The target, a PadR family transcriptional regulator from Mycoplasmatota (possibly just one domain of it): MNSQFKKGIIEMCVMAVVSHKDMYGFAVIEQIAREIDVNENTIYPILRRLTTAGYFDTYMEPTGVGAPRKYYRITELGKEKSREYADEWSKFLTGVFKLLGGTQA

The starting design, a 69-residue minibinder: SSMSEEELRRELEELIKEMRELAKRQKNPIIRELALMAVPVYAIRRSLGIDLERAIRMAREIIRFLKSQ

Modelled complex:
């Protein structure tokens, strides 16, 4: 699959991870990297883009011993966009898997 | 009897984990990419509670397909 298609999947992974709970940037990288080959050069631009679009906002949390950490939090607009993503991709995937299952009968 | 929303979320979470493992083992690159794409879609449904019963049924169908490959 081409690189733009992969970026779409990774963006959906970022939406899913932050939707589950507020996360600082490196935690997002660590969680996704368990399953998909990604790094900060892939993830941080996505976090920035989704924040600029209003789908995430941010806040600082003290760490006690060093600089505060920047946490990403899904907004109500982000939840709405996530629902749109889920609906659009679910319809697409349902159609694809029905065709694949039909061709294997 | 009907499952609670919490039970449905847990069931879907287990299906997502299985789908993720099956996707990683797919040798056909087109099927692998489609399966990897399904993981975040169902993770969003679990997190937001969107049509969980339907999501479980569809996730099970995808898993059956991936196992048959």
């Amino acid at each position: 699959m081409n690189s733009q298609f992969k970026k779409g999947i990774i963006e959906m992974c970022v939406m899913a991870v932050v939707s589950h709970k507020d996360m600082y940037g490196f935690a997002v990288i660590e969680q996704i990297a368990r399953e998909i080959d990604v790094n900060e050069n892939t993830i941080y631009p996505i976090l920035r883009r989704l924040t600029t679009a209003g789908y995430f906002d941010t806040y600082m949390e003290p760490t006690g011993v060093g600089a505060p950490r920047k946490y990403y939090r899904i907004t109500e607009l982000g939840k709405e966009k996530s629902r749109e993503y889920a609906d659009e991709w679910s319809k697409f995937l349902t159609g694809v898997f029905k065709l694949l299952g039909g061709t294997q009968a | 009897s009907s499952m609670s929303e919490e039970e449905l979320r847990r069931e879907l979470e287990e299906l997502i984990k299985e789908m993720r493992e099956l996707a990683k083992r797919q040798k056909n690159p087109i099927i692998r990419e489609l399966a990897l794409m399904a993981v975040p879609v169902y993770a969003i449904r679990r997190s937001l509670g969107i049509d969980l019963e339907r999501a479980i049924r569809m996730a099970r169908e995808i898993i059956r397909f991936l196992k048959s490959q």

The site is mostly helical. It takes in target residues from M1 to H20, the pair E35 and I36, and a stretch from S82 to Q104 that mixes nonpolar and charged side chains. All structures and outcomes here are computed predictions, and no binding was measured. The starting design, which cannot be placed on the target with confidence, is the first lead.

Might the A38M mutant be expected to bind the target more poorly than the starting design?

Result: No, predicted binding is similar. The swap lengthens a nonpolar side chain in binder helix 2, but neither version docks reliably, so there are no contacts to compare. It is not kept.

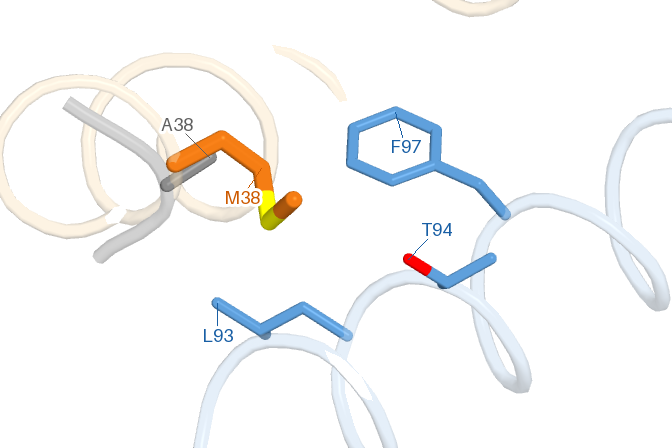
A38M near target L93, T94 and F97, with the old side chain gray, the new one orange and target residues blue. These views use one predicted model apiece and draw its polar contacts as dashes; the text follows the consensus of the predictions, so the two can differ.

Does the E61Y mutant bind better or worse than the current lead?

Result: Better, by prediction, and it becomes the current lead. The binder now has a credible pose, with Y61 in helix 3 resting against target K98. An aromatic ring can lie along the hydrocarbon stem of a lysine, which may help settle the helix.

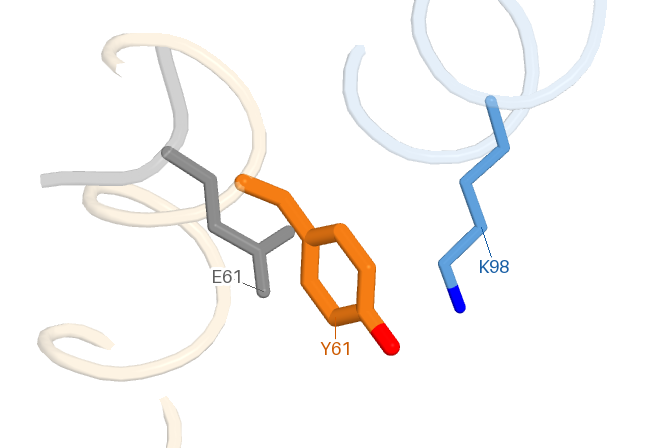
E61Y beside target K98.

Is the binder worse after L34N+L66F?

Result: Yes, it is predicted to bind worse, and its placement becomes uncertain. Binder L34 in helix 2 lay against target V96 and F97, while L66 in helix 3 only grazed F97. Polar asparagine probably suits that greasy patch poorly, though the bulkier F66 could also be responsible.

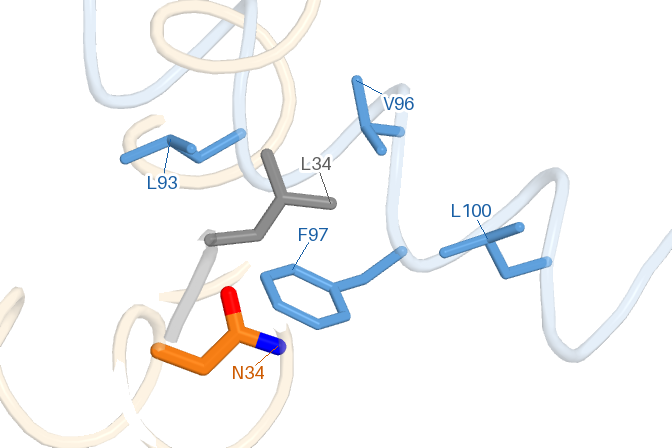
L34N, laid onto the earlier design's pose, near target L93, V96, F97 and L100.

Is binding diminished in the P40A+I62S mutant?

Result: Yes, predicted binding is diminished, and no dependable pose remains. Binder P40 in helix 2 sat against target M12 and C13, and I62 in helix 3 against target F97. Both replacements are smaller and serine is polar, so lost nonpolar packing is a likely cause.

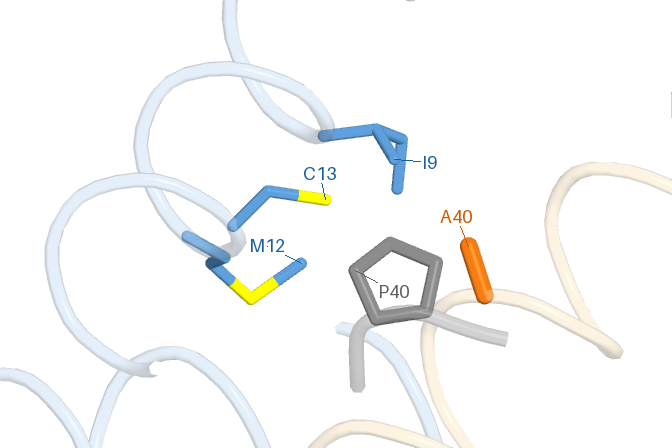
P40A near target I9, M12 and C13.

Should E33L+L34S be a priority when choosing which binders to make?

Result: No, predicted binding falls and the docking is unresolved. In binder helix 2, E33 touched target M1, and L34 covered target V96 and F97. Both mutants with a polar residue at 34 have fared worse, which suggests that leucine matters there, although each carried another swap.

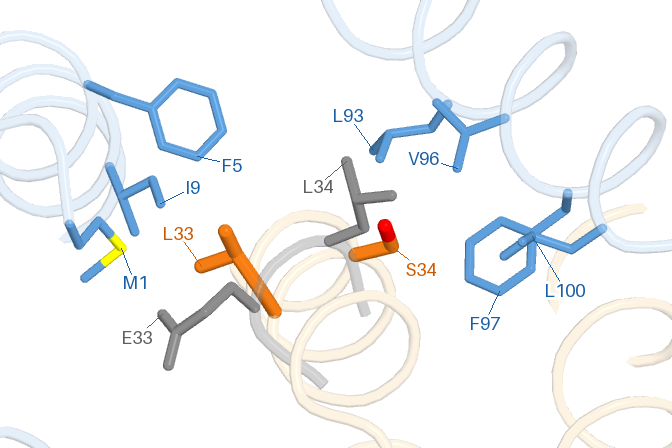
E33L+L34S near target M1, F5, V96 and F97.

Would K17E strengthen the binder's grip?

Result: No, modelled binding stays roughly where it was. Position 17 in binder helix 1 makes no consistent target contact with either charge, which probably explains the indifference. Binder M37 picks up a contact with target M1, to no evident benefit. The E61Y design remains the current lead.

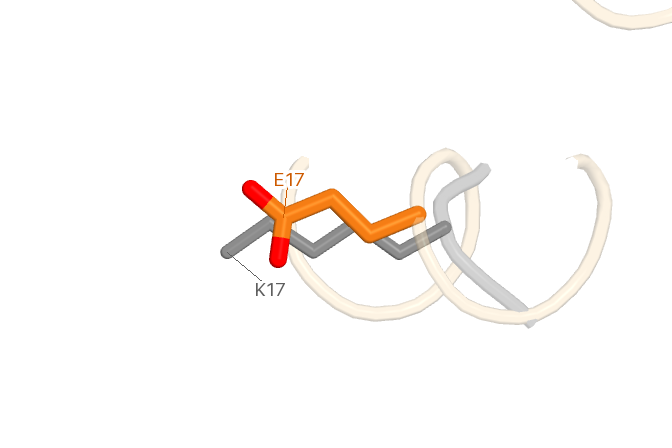
K17E, with no target residue close enough to be drawn.

Might I50V+F65L be expected to bind more poorly?

Result: Yes, poorer binding is expected, with no trustworthy pose. Binder I50, in the loop between helices 2 and 3, leaned on target R83, while F65 in helix 3 spanned target F97, L100 and G101. Both swaps stay nonpolar but shrink, suggesting that size matters in at least one place.

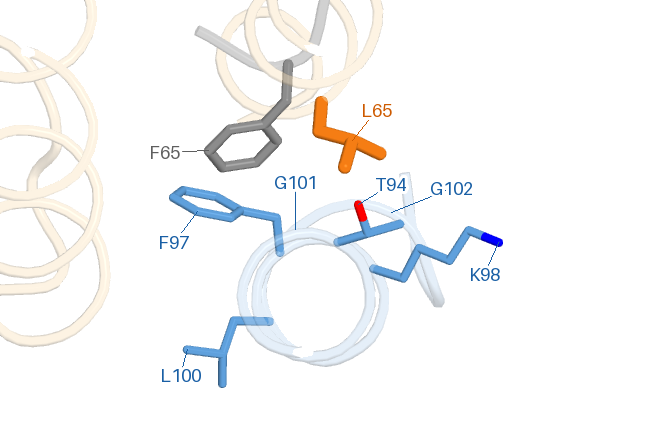
F65L near target F97, L100 and G101.

Would K24H+I44M+R54H bind better or worse than the current lead?

Result: Neither, the prediction is about the same. In binder helix 1, the salt bridge from K24 to target E35 becomes a hydrogen bond from H24, and R20 forms a bridge to E35 instead. In helix 2, M44 keeps isoleucine's contacts with target A16 and S82 and adds M12 and M15. Position 54 in helix 3 has no lasting contact either way.

Elsewhere, binder V41 leaves target A86, and binder R45 loses its salt bridge to target D87. Gains and losses may cancel, and the swaps are not kept.

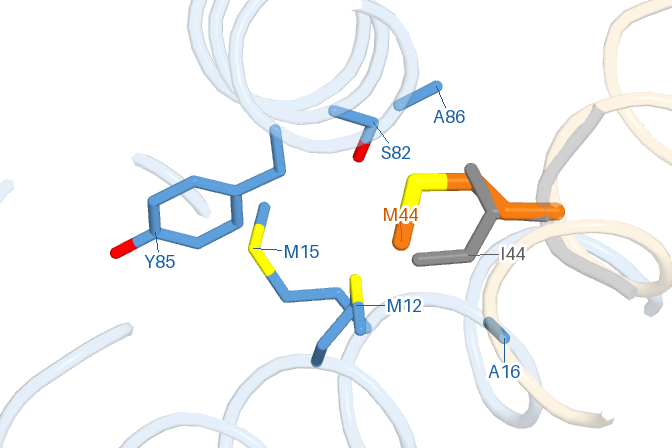
I44M among target M12, M15, A16 and S82.

Does R20M+K24F+R54Q make this a worse binder?

Result: No, it is predicted to bind about the same, and the lead stands. Binder M20 lies against target E35, which R20 only brushed, while F24 gives up the salt bridge and scarcely reaches E35. Q54, like R54, stays out of steady contact, and binder D51 comes near the similarly charged target D87. The bridge to E35 appears dispensable.

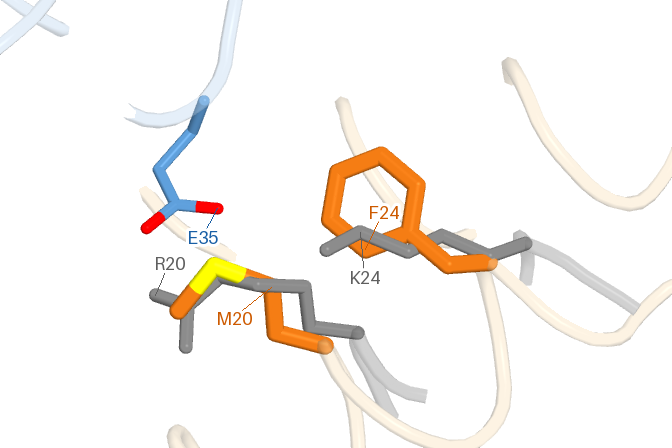
R20M+K24F beside target E35.

Is binding diminished by I44Q+Y61F?

Result: Yes, it is predicted to drop, and the pose is no longer reliable. Glutamine puts a polar amide where binder I44 met target A16 and S82, and phenylalanine removes the hydroxyl from the binder ring that rested on target K98. Nonpolar methionine was tolerated at 44, so polarity there is a suspect, but the lost hydroxyl cannot be excluded.

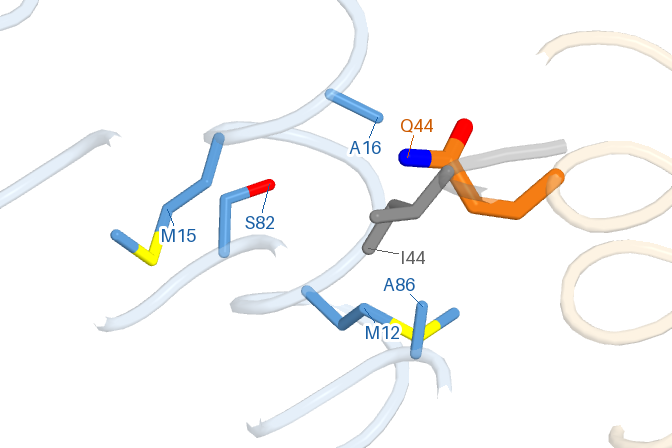
I44Q near target M12, A16 and S82.

Does I44V+M58E deserve priority among the binders to make?

Result: Yes, predicted binding rises greatly, and this mutant becomes the current lead. Binder V44 nestles against target M12, C13 and A16, where isoleucine touched A16 and S82. In helix 3, E58 lies against target T94, as methionine did. Binder M37 trades target W89 for M1, P40 loses target M12, and K24 loses its bridge to target E35.

The smaller valine may let helix 2 seat differently, and glutamate may suit threonine's hydroxyl. Still, the contacts do not readily explain so large a gain, and neither swap is tested alone.

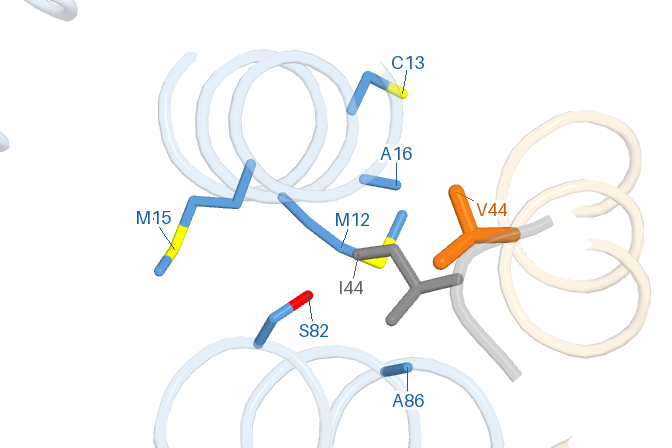
I44V among target M12, C13, A16 and S82.

Would R45I+A55K tighten the binder's hold?

Result: Yes, binding strengthens in the model, and both swaps join the current lead. In binder helix 2, I45 keeps arginine's contact with target A86 but loses its hydrogen bond to target S90. In helix 3, where A55 had no steady partner, K55 packs against S90, hydrogen bonds to it and forms a salt bridge with target D87.

Binder S47 also gains a hydrogen bond to target H20, and binder L48 meets target R83 through packing and a backbone hydrogen bond. The swaps plausibly divide the work, with isoleucine covering the alanine and lysine serving its polar neighbours.

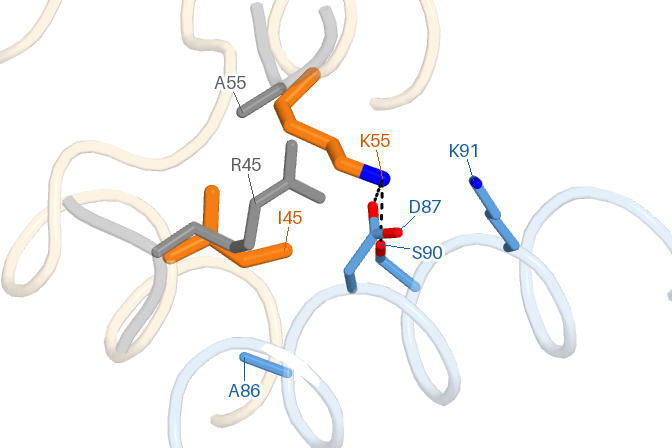
R45I+A55K near target A86, D87 and S90.

Might poorer binding be expected from Y42Q+E58Q?

Result: Yes, it is expected to bind more poorly. Binder Y42 in helix 2 lay on target S90, and in the current lead both it and E58 hydrogen bond to target T94. Q42 hardly reaches S90, while Q58 still touches T94 but moves its hydrogen bond to S90. Binder I45 gains contact with S90, which apparently cannot make up for losing the ring and the bonds to T94.

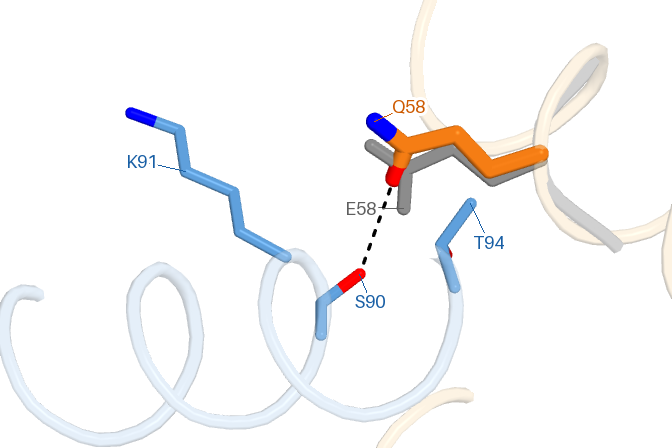
E58Q near target S90, K91 and T94.

Does Y42L+Y61E bind better or worse than the current lead?

Result: Worse, predicted binding drops. Binder Y42 engaged target S90 and T94, and Y61 now lay across target F97, K98 and T103, hydrogen bonding to T103. Neither replacement holds a steady contact, and binder S47 loses its bond to target H20. Glutamate might seem a natural partner for K98, but no salt bridge forms. The broad rings probably provide contact that these side chains cannot.

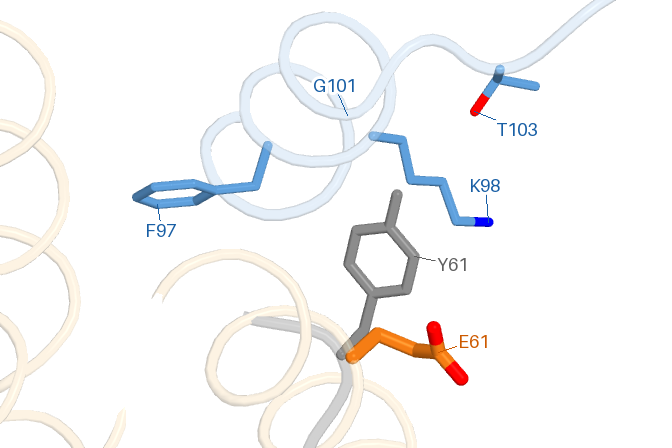
Y61E near target F97, K98 and T103.

Is the binder worse after A35W+I62K?

Result: Yes, it is predicted to bind far worse and cannot be confidently docked. Binder A35 in helix 2 just grazed target F97, and I62 packed against it. Tryptophan may crowd that spot, while lysine brings a charge to a nonpolar surface. Harm at 62 would fit the earlier mutant containing I62S.

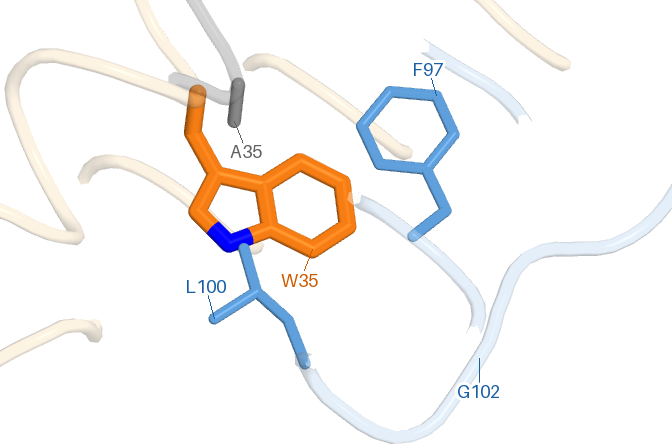
A35W near target F97 and L100.

Is binding diminished in the L48F+K55R mutant?

Result: Yes, the prediction is for weaker binding. At the end of binder helix 2, F48 meets target S19 and S82, giving up leucine's packing and backbone hydrogen bond with target R83. Binder R55 keeps the salt bridge to target D87 and the hydrogen bond to S90, but no longer packs against S90. The bond from binder S47 to target H20 also goes, so the larger ring may be displacing this end of the helix.

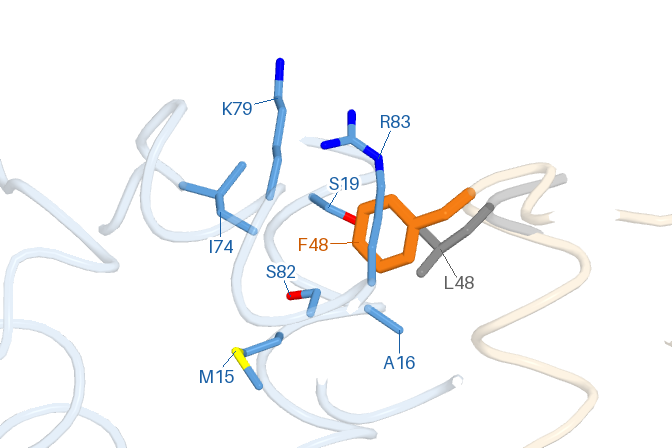
L48F near target S19, S82 and R83.

Should M37H+V41E be prioritized?

Result: No, predicted binding falls steeply and no convincing pose survives. In binder helix 2, M37 lay against target F5 and I9, and V41 was surrounded by target I9, M12, W89, S90 and L93. Burying glutamate in that largely nonpolar pocket is the likeliest cause, though the histidine may contribute.

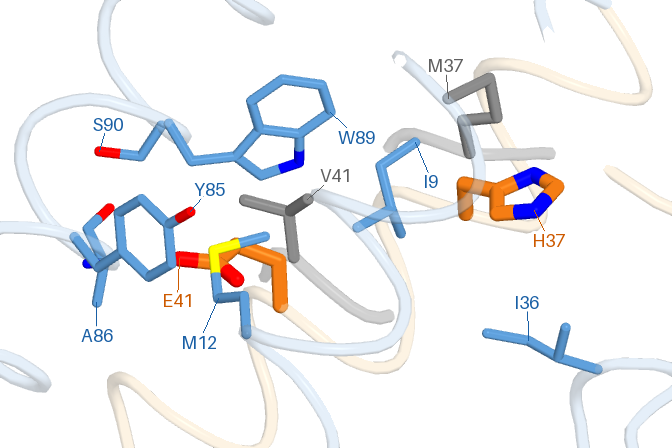
M37H+V41E near target I9, M12, W89 and S90.

Would M37S+P40I+Y42F strengthen the grip?

Result: Yes, modelled binding strengthens, and all three helix 2 swaps are kept. Binder S37 retains target F5 but not I9. I40 packs against target I9 and I36, which proline only skimmed. F42 stays on target S90 without tyrosine's hydrogen bond to T94. Binder I45 gains target S90, while L34 loses target V96 and L48 stops packing against target R83.

Isoleucine may fill space that proline left open, though no swap can be credited alone. The outcome also suggests that the ring at 42 matters more than its hydroxyl, and that 37 need not be nonpolar.

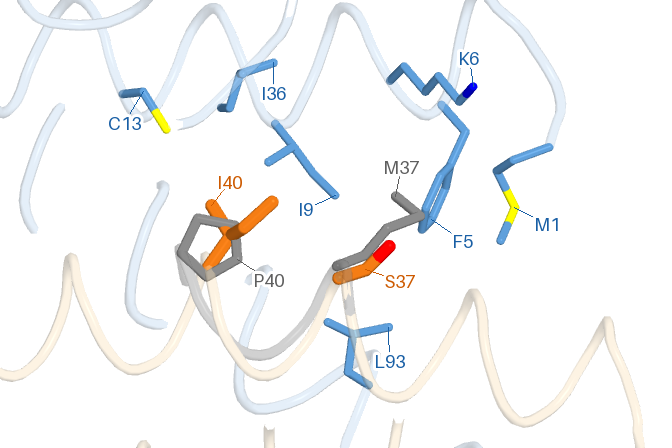
M37S+P40I near target F5, I9 and I36.

The best design carries M37S+P40I+Y42F+I44V+R45I+A55K+M58E+E61Y. It has a confidently modelled interface and is predicted to bind far better than the start.

Its sequence: SSMSEEELRRELEELIKEMRELAKRQKNPIIRELALSAVIVFAVIRSLGIDLERKIREARYIIRFLKSQ

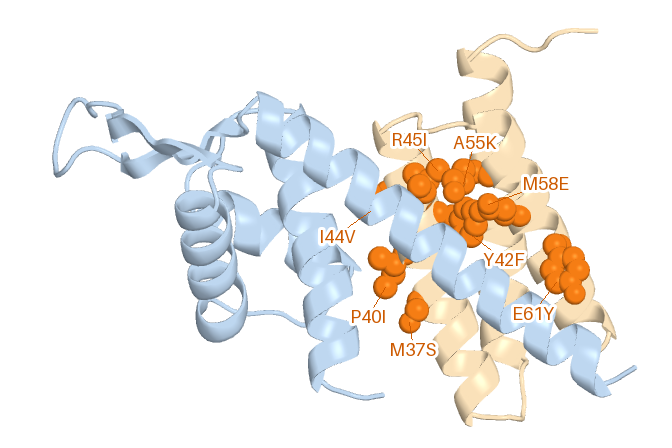
The final complex, with the target pale blue, the binder pale orange and side chains that differ from the start as orange spheres.

For this target, the predictions favor nonpolar side chains along binder helix 2: isoleucine at 40 against target I9 and I36, valine at 41 among target M12, W89, S90 and L93, and a compact valine at 44 against target M12 and A16. A ring at 42 and isoleucine at 45 cover target S90, with I45 also on A86. Target F97 is a second anchor, met by binder L34, Y61, I62 and F65. Tyrosine at 61, which also lies on target K98, is the only swap shown to improve the prediction by itself.

The favored polar contacts are binder K55 with target D87 and S90, binder E58 with target T94, and binder S47 with target H20. Binder L48 and I50 hold target R83, through a backbone hydrogen bond and packing respectively. Binder positions 17, 20, 24 and 54 appear tolerant.

The predictions argue against polar or charged side chains at binder 34, 41, 44 and 62, against removing the rings at 42, 61 and 65, and against added bulk at 35 or 48. Each of these cautions is an inference from mutants with more than one swap.